Client: Which surface does this binder cover? The target is a DUF5072 domain-containing protein from Enterococcaceae: MIEQLALSDLLSGVLNVLRQSIKDIPILDYVPKDQDIPFVNVEVVGVEPVPSKTMWKDKYIIYIHGWADGSESSVPIFDIADKIREAMTVAVKLPEGYNLLLQKPEGVQRILQDEADVRHVVVGYALTVTYGFKIKI

The starting design is a 68-residue minibinder: SILDAIDEEYNAVEDRRRYWKDRADQAIEDGESNEIIQATLSIAQTLDQSVVALAMLYRRAKKALANQ

Modelled complex:
């Protein structure tokens, strides 16, 4: 019996898509203590079942964070946001037995921190995954 | 030193973050309720935010000391 997709497998799929498109910026699943900017990091922030009569279906919410220098302008952080959005036009690949039904932008949250001359962007995506058929009782 | 203090706190928070991320994946593998999965994931995500904050603090502190 196939199981609900592990968070780590979902995360790996997202990292791979980003790394295939974005070659000049580190794409991270955690942030080292003295990581230089710019960089991107990815987190899975939620998972919830989606009602379906016939299939096991879950919606995963991910946040993709970009970090860039903002001492002279906001152009570097907007360039990172554009790179993230462009990379995410390619569907995430999942392990055998899992199907991606939707990969949908969930909107952009943006946090600006002038004190550190560091800009921060958050780009959200919802990934709806199916992985089997329900057995009626 | 101030760098050592930040480093020590970073490592402690990163260890807790890894523990709770592993707990969230284990909850999925064990077929736990969605409430439990979300609770463990929520703890891990809060710790992710703390790890990033400590990493950025370490970076700033290191730069400030290098400019002395």
């Amino acid at each position: 019996m196939i199981e609900q997709l592990a968070l780590s497998d979902l995360l790996s799929g997202v990292l791979n898509v980003l790394r295939q498109s974005i070659k000049d910026i580190p794409i991270l699943d955690y942030v080292p203590k003295d990581q230089d900017i710019p960089f991107v990091n990815v987190e899975v922030v939620g998972v919830e079942p989606v009602p379906s009569k016939t299939m096991w279906k879950d919606k995963y919410i991910i946040y993709i964070h970009g970090w860039a220098d903002g001492s002279e302008s906001s152009v570097p952080i907007f360039d990172i946001a554009d790179k993230i959005r462009e990379a995410m036009t390619v569907a995430v690949k999942l392990p055998e037995g899992y199907n991606l039904l939707l990969q949908k932008p969930e909107g952009v949250q943006r946090i600006l921190q002038d004190e550190a001359d560091v800009r921060h962007v958050v780009v959200g995506y919802a990934l709806t995954v199916t992985y089997g058929f329900k057995i009626k009782i | 030193s101030i760098l050592d203090a930040i480093d020590e706190e970073y490592n402690a928070v990163e260890d807790r973050r890894r523990y709770w991320k592993d707990r969230a994946d284990q909850a999925i593998e064990d077929g736990e309720s969605n409430e439990i999965i979300q609770a463990t994931l929520s703890i891990a995500q809060t710790l992710d935010q703390s790890v990033v904050a400590l990493a950025m603090l370490y970076r700033r502190a290191k730069k400030a000391l290098a400019n002395q």

Consultant: Its two helices cover several target strands, the neighbouring loops and the start of a helix. Every statement about binding here comes from a prediction, with structures and outcomes alike computed rather than measured.

Client: What happens with L41S and V52I in the binder?

Consultant: L41 rests on target L7, V44, V45 and G46, and V52 on target V31 and W67. The pair is predicted to be neutral, so the starting design remains the reference, the best so far. Serine hardly reaches the target, while isoleucine keeps both partners. New backbone hydrogen bonds made by binder K21 and R59 may compensate.

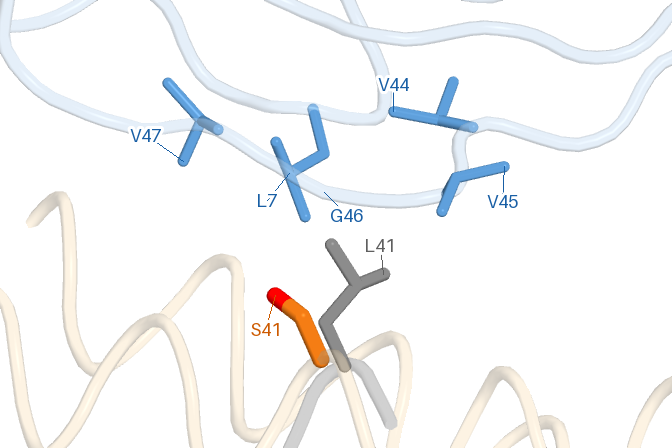
L41S beside target L7 and V44 to V47, with the old side chain gray, the new one orange and target residues blue. Here and below, any dashes link polar atoms that lie close in one sampled model; the description keeps to bonds found in a majority of the models.

Client: And V52L with R59L?

Consultant: V52 meets target V31 and W67, while R59 lies against target I37. The modelled interface deteriorates sharply. L52 keeps only W67 and L59 leaves I37, so lost packing at either site may be responsible.

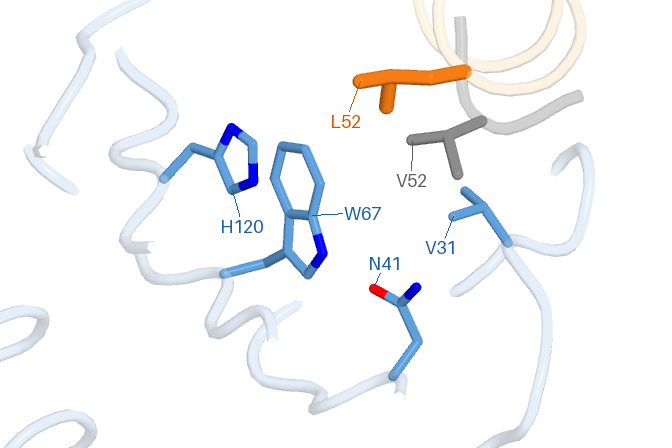
V52L near target V31 and W67.

Client: What about D25L with L41M?

Consultant: D25 hydrogen-bonds to the backbone of target L7 and S8 and to the S8 side chain, and L41 sits between target L7 and the V44 strand. Predicted affinity is far lower, and the binder cannot be placed reliably. Leucine's inability to make those bonds is one possible cause.

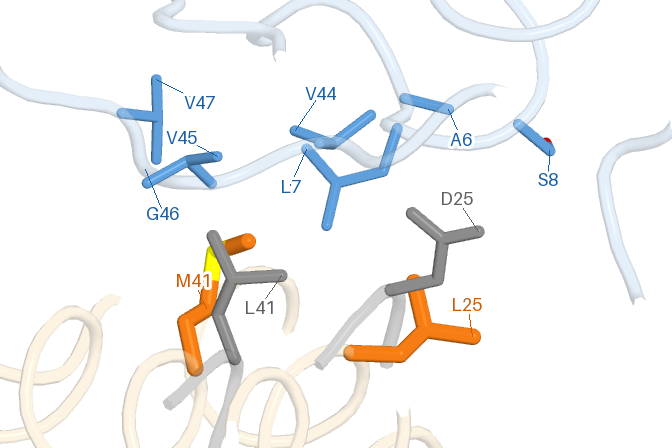
L41M and D25L around target L7, S8 and V44 to V47.

Client: How does the candidate with L41K and R59K fare?

Consultant: Both original residues touch nonpolar groups, including target L7 for L41 and target I37 for R59. This is a large predicted loss, with no dependable binding geometry. A charge at position 41 may be costly in such greasy surroundings.

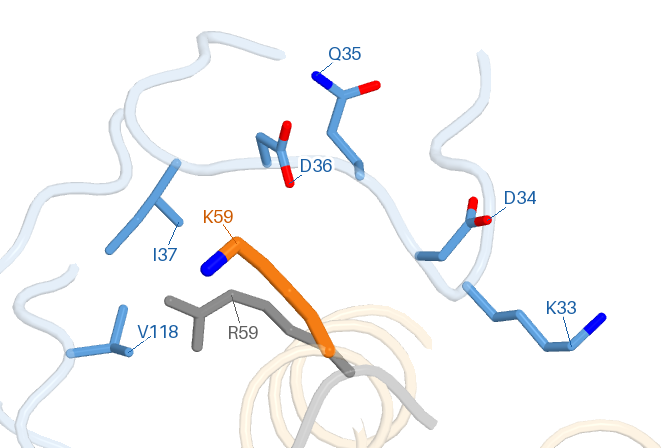
R59K by target K33 to I37.

Client: What do N34E and M56N do?

Consultant: N34 touches target P49, and M56 lies on target F39 and W67. Together they are predicted to be deleterious. E34 hydrogen-bonds to target Q4 but approaches the like-charged target D58, while N56 gives up most of the aromatic packing. Either drawback could matter.

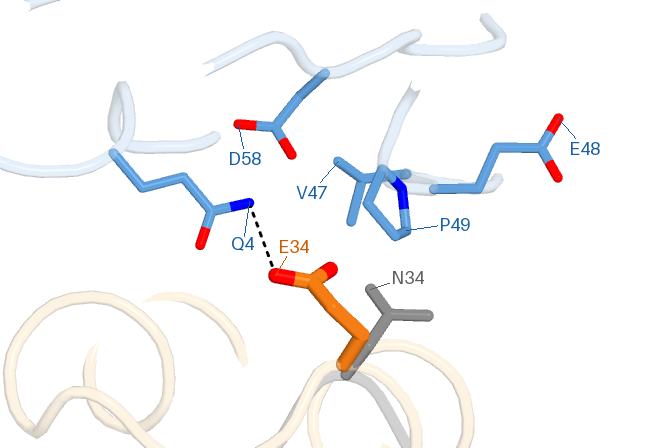
N34E among target Q4, P49 and D58.

Client: And D25I with R60K?

Consultant: D25 bonds to target L7 and S8, whereas R60 only grazes target E115. Predicted affinity is much lower. I25 still touches L7 and K60 settles against E115, but position 25 loses its hydrogen bonds, which nonpolar contact probably cannot replace.

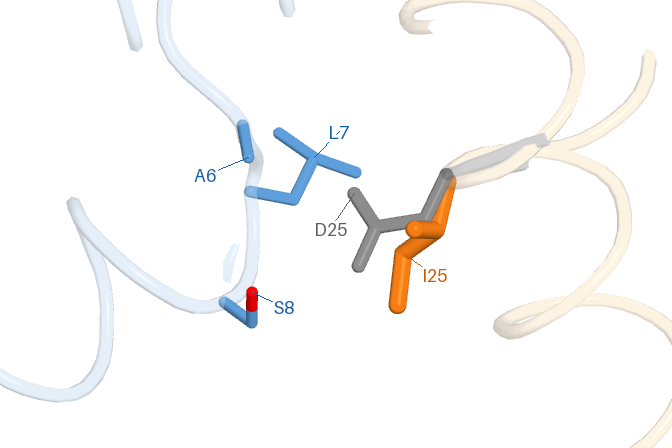
D25I beside target A6, L7 and S8.

Client: What follows from E14D and A55G?

Consultant: E14 brushes target Y30, and A55 sits against target K33. The modelled interface deteriorates greatly. D14 gains a hydrogen bond to Y30, but G55 nearly loses K33 and binder D25 lets go of target S8. Glycine may also loosen the helix.

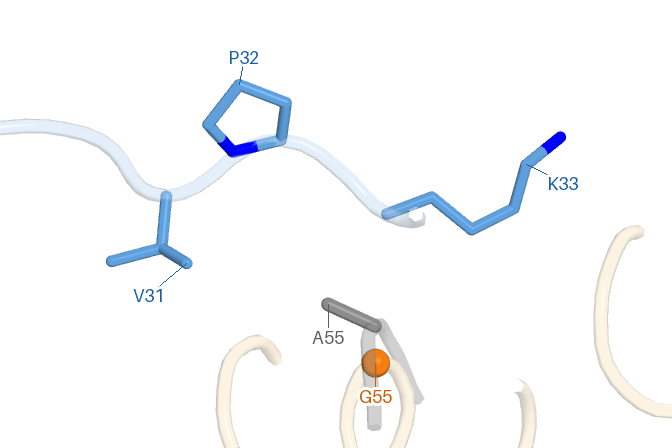
A55G near target V31, P32 and K33.

Client: How about V51F with R59S?

Consultant: V51 scarcely reaches target V31, and R59 leans on target I37. The result is a predicted loss. F51 packs against target Y30 and V31, and binder R17 gains a salt bridge with target D29, but serine leaves I37, perhaps outweighing those additions.

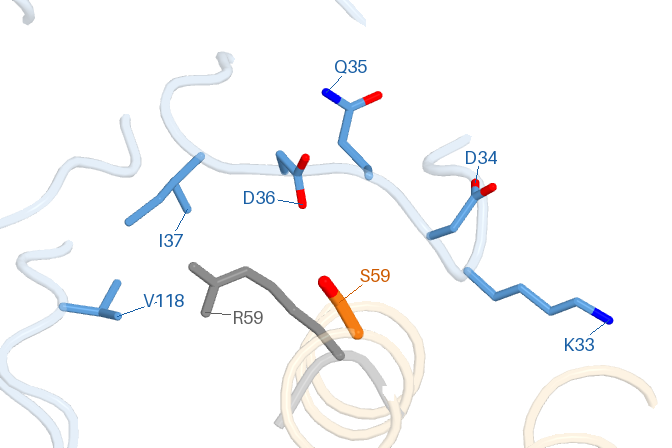
R59S alongside target K33 to I37.

Client: What about D7S with D48N?

Consultant: D7 forms a salt bridge with target K33, and D48 lies near target E43. The modelled interface improves, making this candidate the reference. S7 hydrogen-bonds to K33, and N48 to E43. Trading repulsion between two acids for a hydrogen bond is the likely benefit, though neither substitution appears alone.

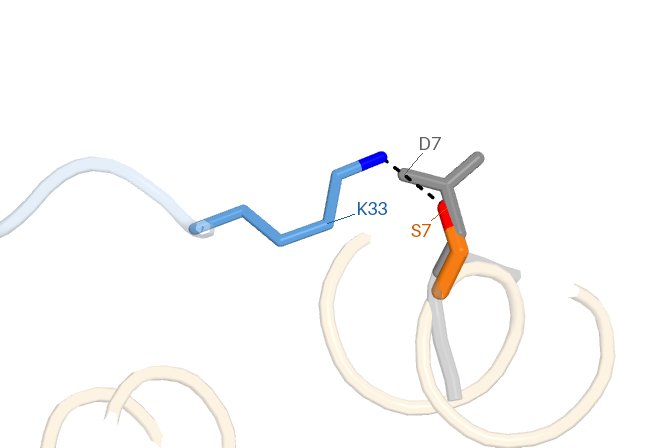
D7S next to target K33.

Client: And R17M with Q38V on that background?

Consultant: R17 skims target Y30, while Q38 hydrogen-bonds to the backbone of target V45 and V47. Predicted affinity is lower. M17 stays peripheral and V38 hardly meets V47, suggesting that the strand backbone needs a longer, polar partner.

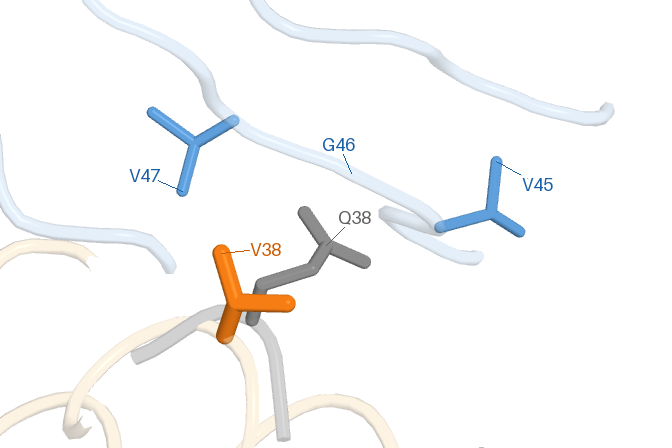
Q38V beside target V45, G46 and V47.

Client: What comes of Q38E with M56N?

Consultant: Q38 bonds to that same strand, and M56 covers target F39 and W67. The pair is predicted to be strongly deleterious. E38 loses the backbone bonds and sits near the negative target E48, while N56 makes only glancing contacts. Repulsion and lost packing plausibly add up.

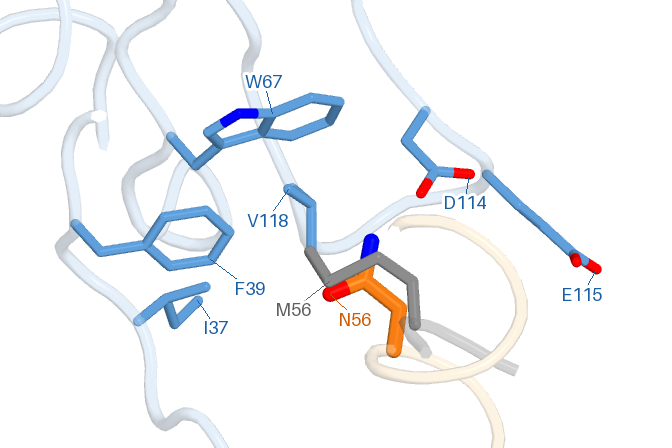
M56N among target I37, F39 and W67.

Client: How do Y10K and D25E compare?

Consultant: Y10 lies on target P32 and K33 and bonds to the backbone of target V31 and K33. D25 bonds to the backbone of target L7. A large predicted loss follows. E25 keeps its bond, while K10 gains one to target Y30 but loses the one to K33. The tyrosine ring may fit this loop better, particularly beside a positive residue.

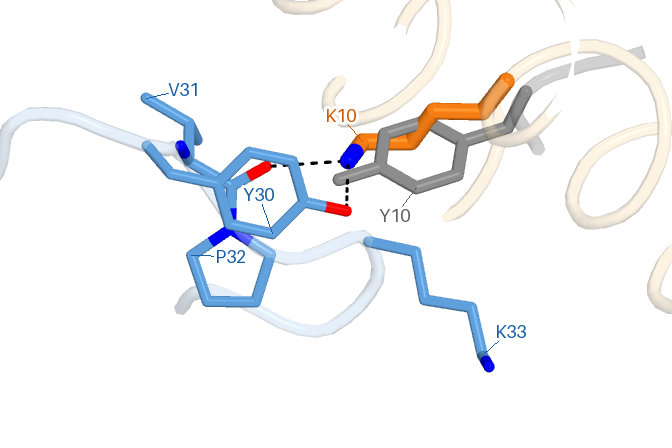
Y10K against target Y30 to K33.

Client: And D25E with I28L?

Consultant: D25 holds target L7, and I28 touches target Q4 and L7. Predicted affinity is higher, so both substitutions join the reference. E25 bonds to the backbone and side chain of target S8, and L28 adds target A6. They may fit the helix start better together, which also points to Y10K as the previous candidate's likelier problem.

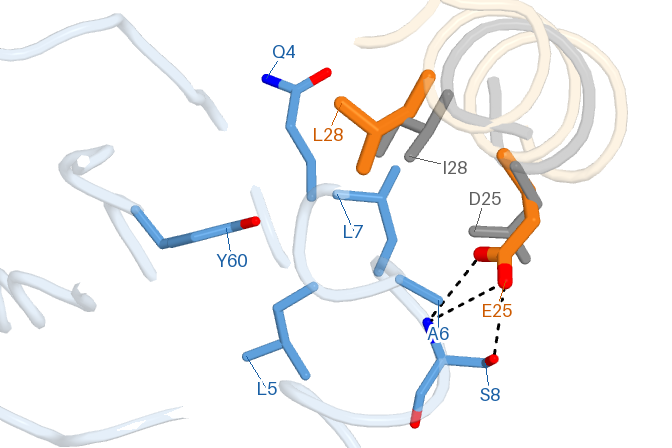
I28L and D25E along target Q4 to S8.

Client: What happens with V51A and V52A?

Consultant: V51 is at the fringe of target V31, while V52 contacts target V31 and W67. This is a predicted gain, and both are carried forward. A51 has no stable contact, A52 keeps both partners, and binder N34 gains a bond to the backbone of target V47. Smaller, helix-favoring residues may let the helix seat better.

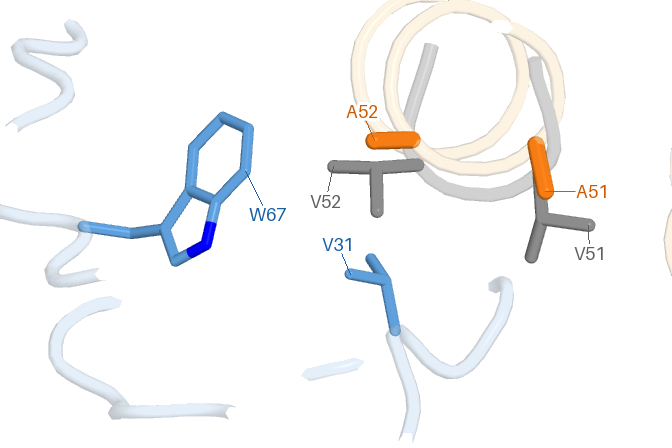
V52A and V51A near target V31 and W67.

Client: How about N34Y with N48Q?

Consultant: N34 bonds to target V47 and touches target P49, and N48 bonds to target E43. Predicted affinity is essentially unchanged, so the reference stands. Y34 hydrogen-bonds to target Q4, W56 and D58, and Q48 retains E43. The contacts do not explain why this broader footprint brings nothing.

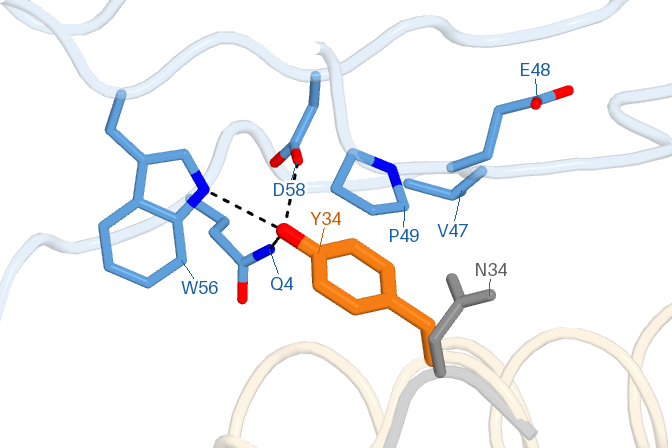
N34Y among target Q4, P49, W56 and D58.

Client: What do Y10D and E25N do?

Consultant: Y10 grips target V31 to K33, and E25 bonds to target S8. The modelled interface deteriorates severely. D10 merely touches K33, and N25 bonds to target L7 instead of S8. Losing the ring, the acid at 25, or both may be responsible.

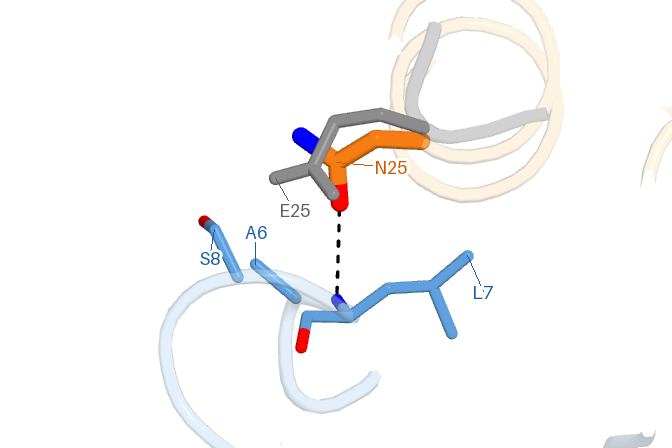
E25N beside target A6, L7 and S8.

Client: And S7D with A24W?

Consultant: S7 hydrogen-bonds to target K33, and A24 just brushes target L7. The predicted loss is large. D7 restores the salt bridge and W24 meets target L7, V44 and V47, but binder E25 loses target S8. The bulky ring may push it away.

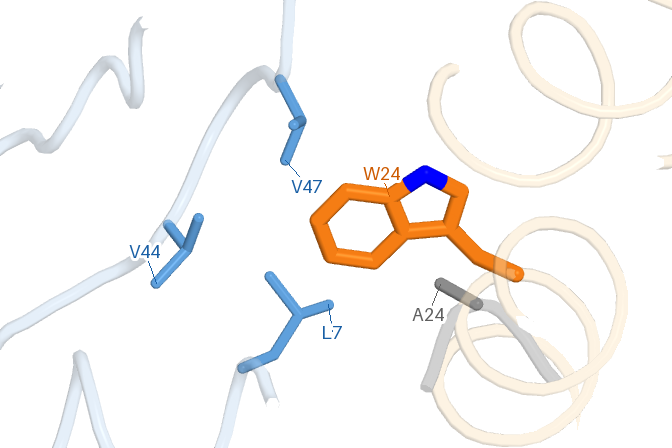
A24W against target L7, V44 and V47.

Client: Which design is best overall?

Consultant: The one carrying D7S, D25E, I28L, D48N, V51A and V52A, with a confidently modelled interface and far higher predicted affinity than the start: SILDAISEEYNAVEDRRRYWKDRAEQALEDGESNEIIQATLSIAQTLNQSAAALAMLYRRAKKALANQ

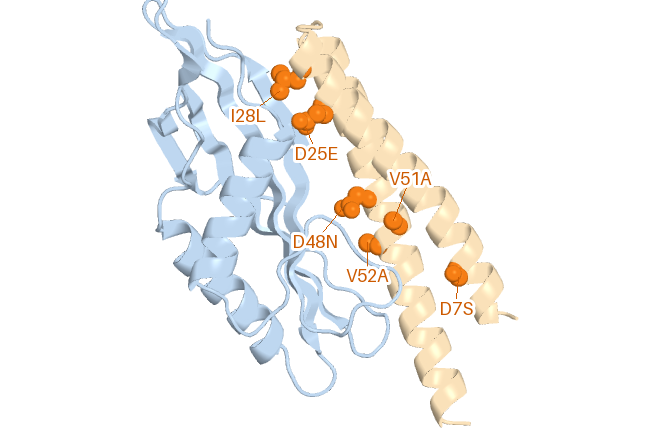
The final complex, with the target pale blue, the binder pale orange and side chains that differ from the start as orange spheres.

Client: So what does this target want from a binder?

Consultant: The substitutions come in pairs, so single-position preferences are inferences. On the binder's first helix, the predictions favor tyrosine at 10 against target V31 to K33, and an acid at 25 with leucine at 28 around target L7 and S8. Serine suffices at 7.

On the second helix, they favor glutamine at 38 for the target's strand backbone, a neutral amide at 48 opposite target E43, and alanines at 51 and 52. Methionine at 56 suits target F39 and W67, and arginine at 59 suits target I37 and D117.

They disfavor nonpolar residues at binder positions 25 and 38, acids facing target acids, charge at 10 or 41, bulk at 24 and glycine at 55. Added contacts seldom bring a predicted gain when they come at the expense of existing backbone hydrogen bonds or nonpolar packing.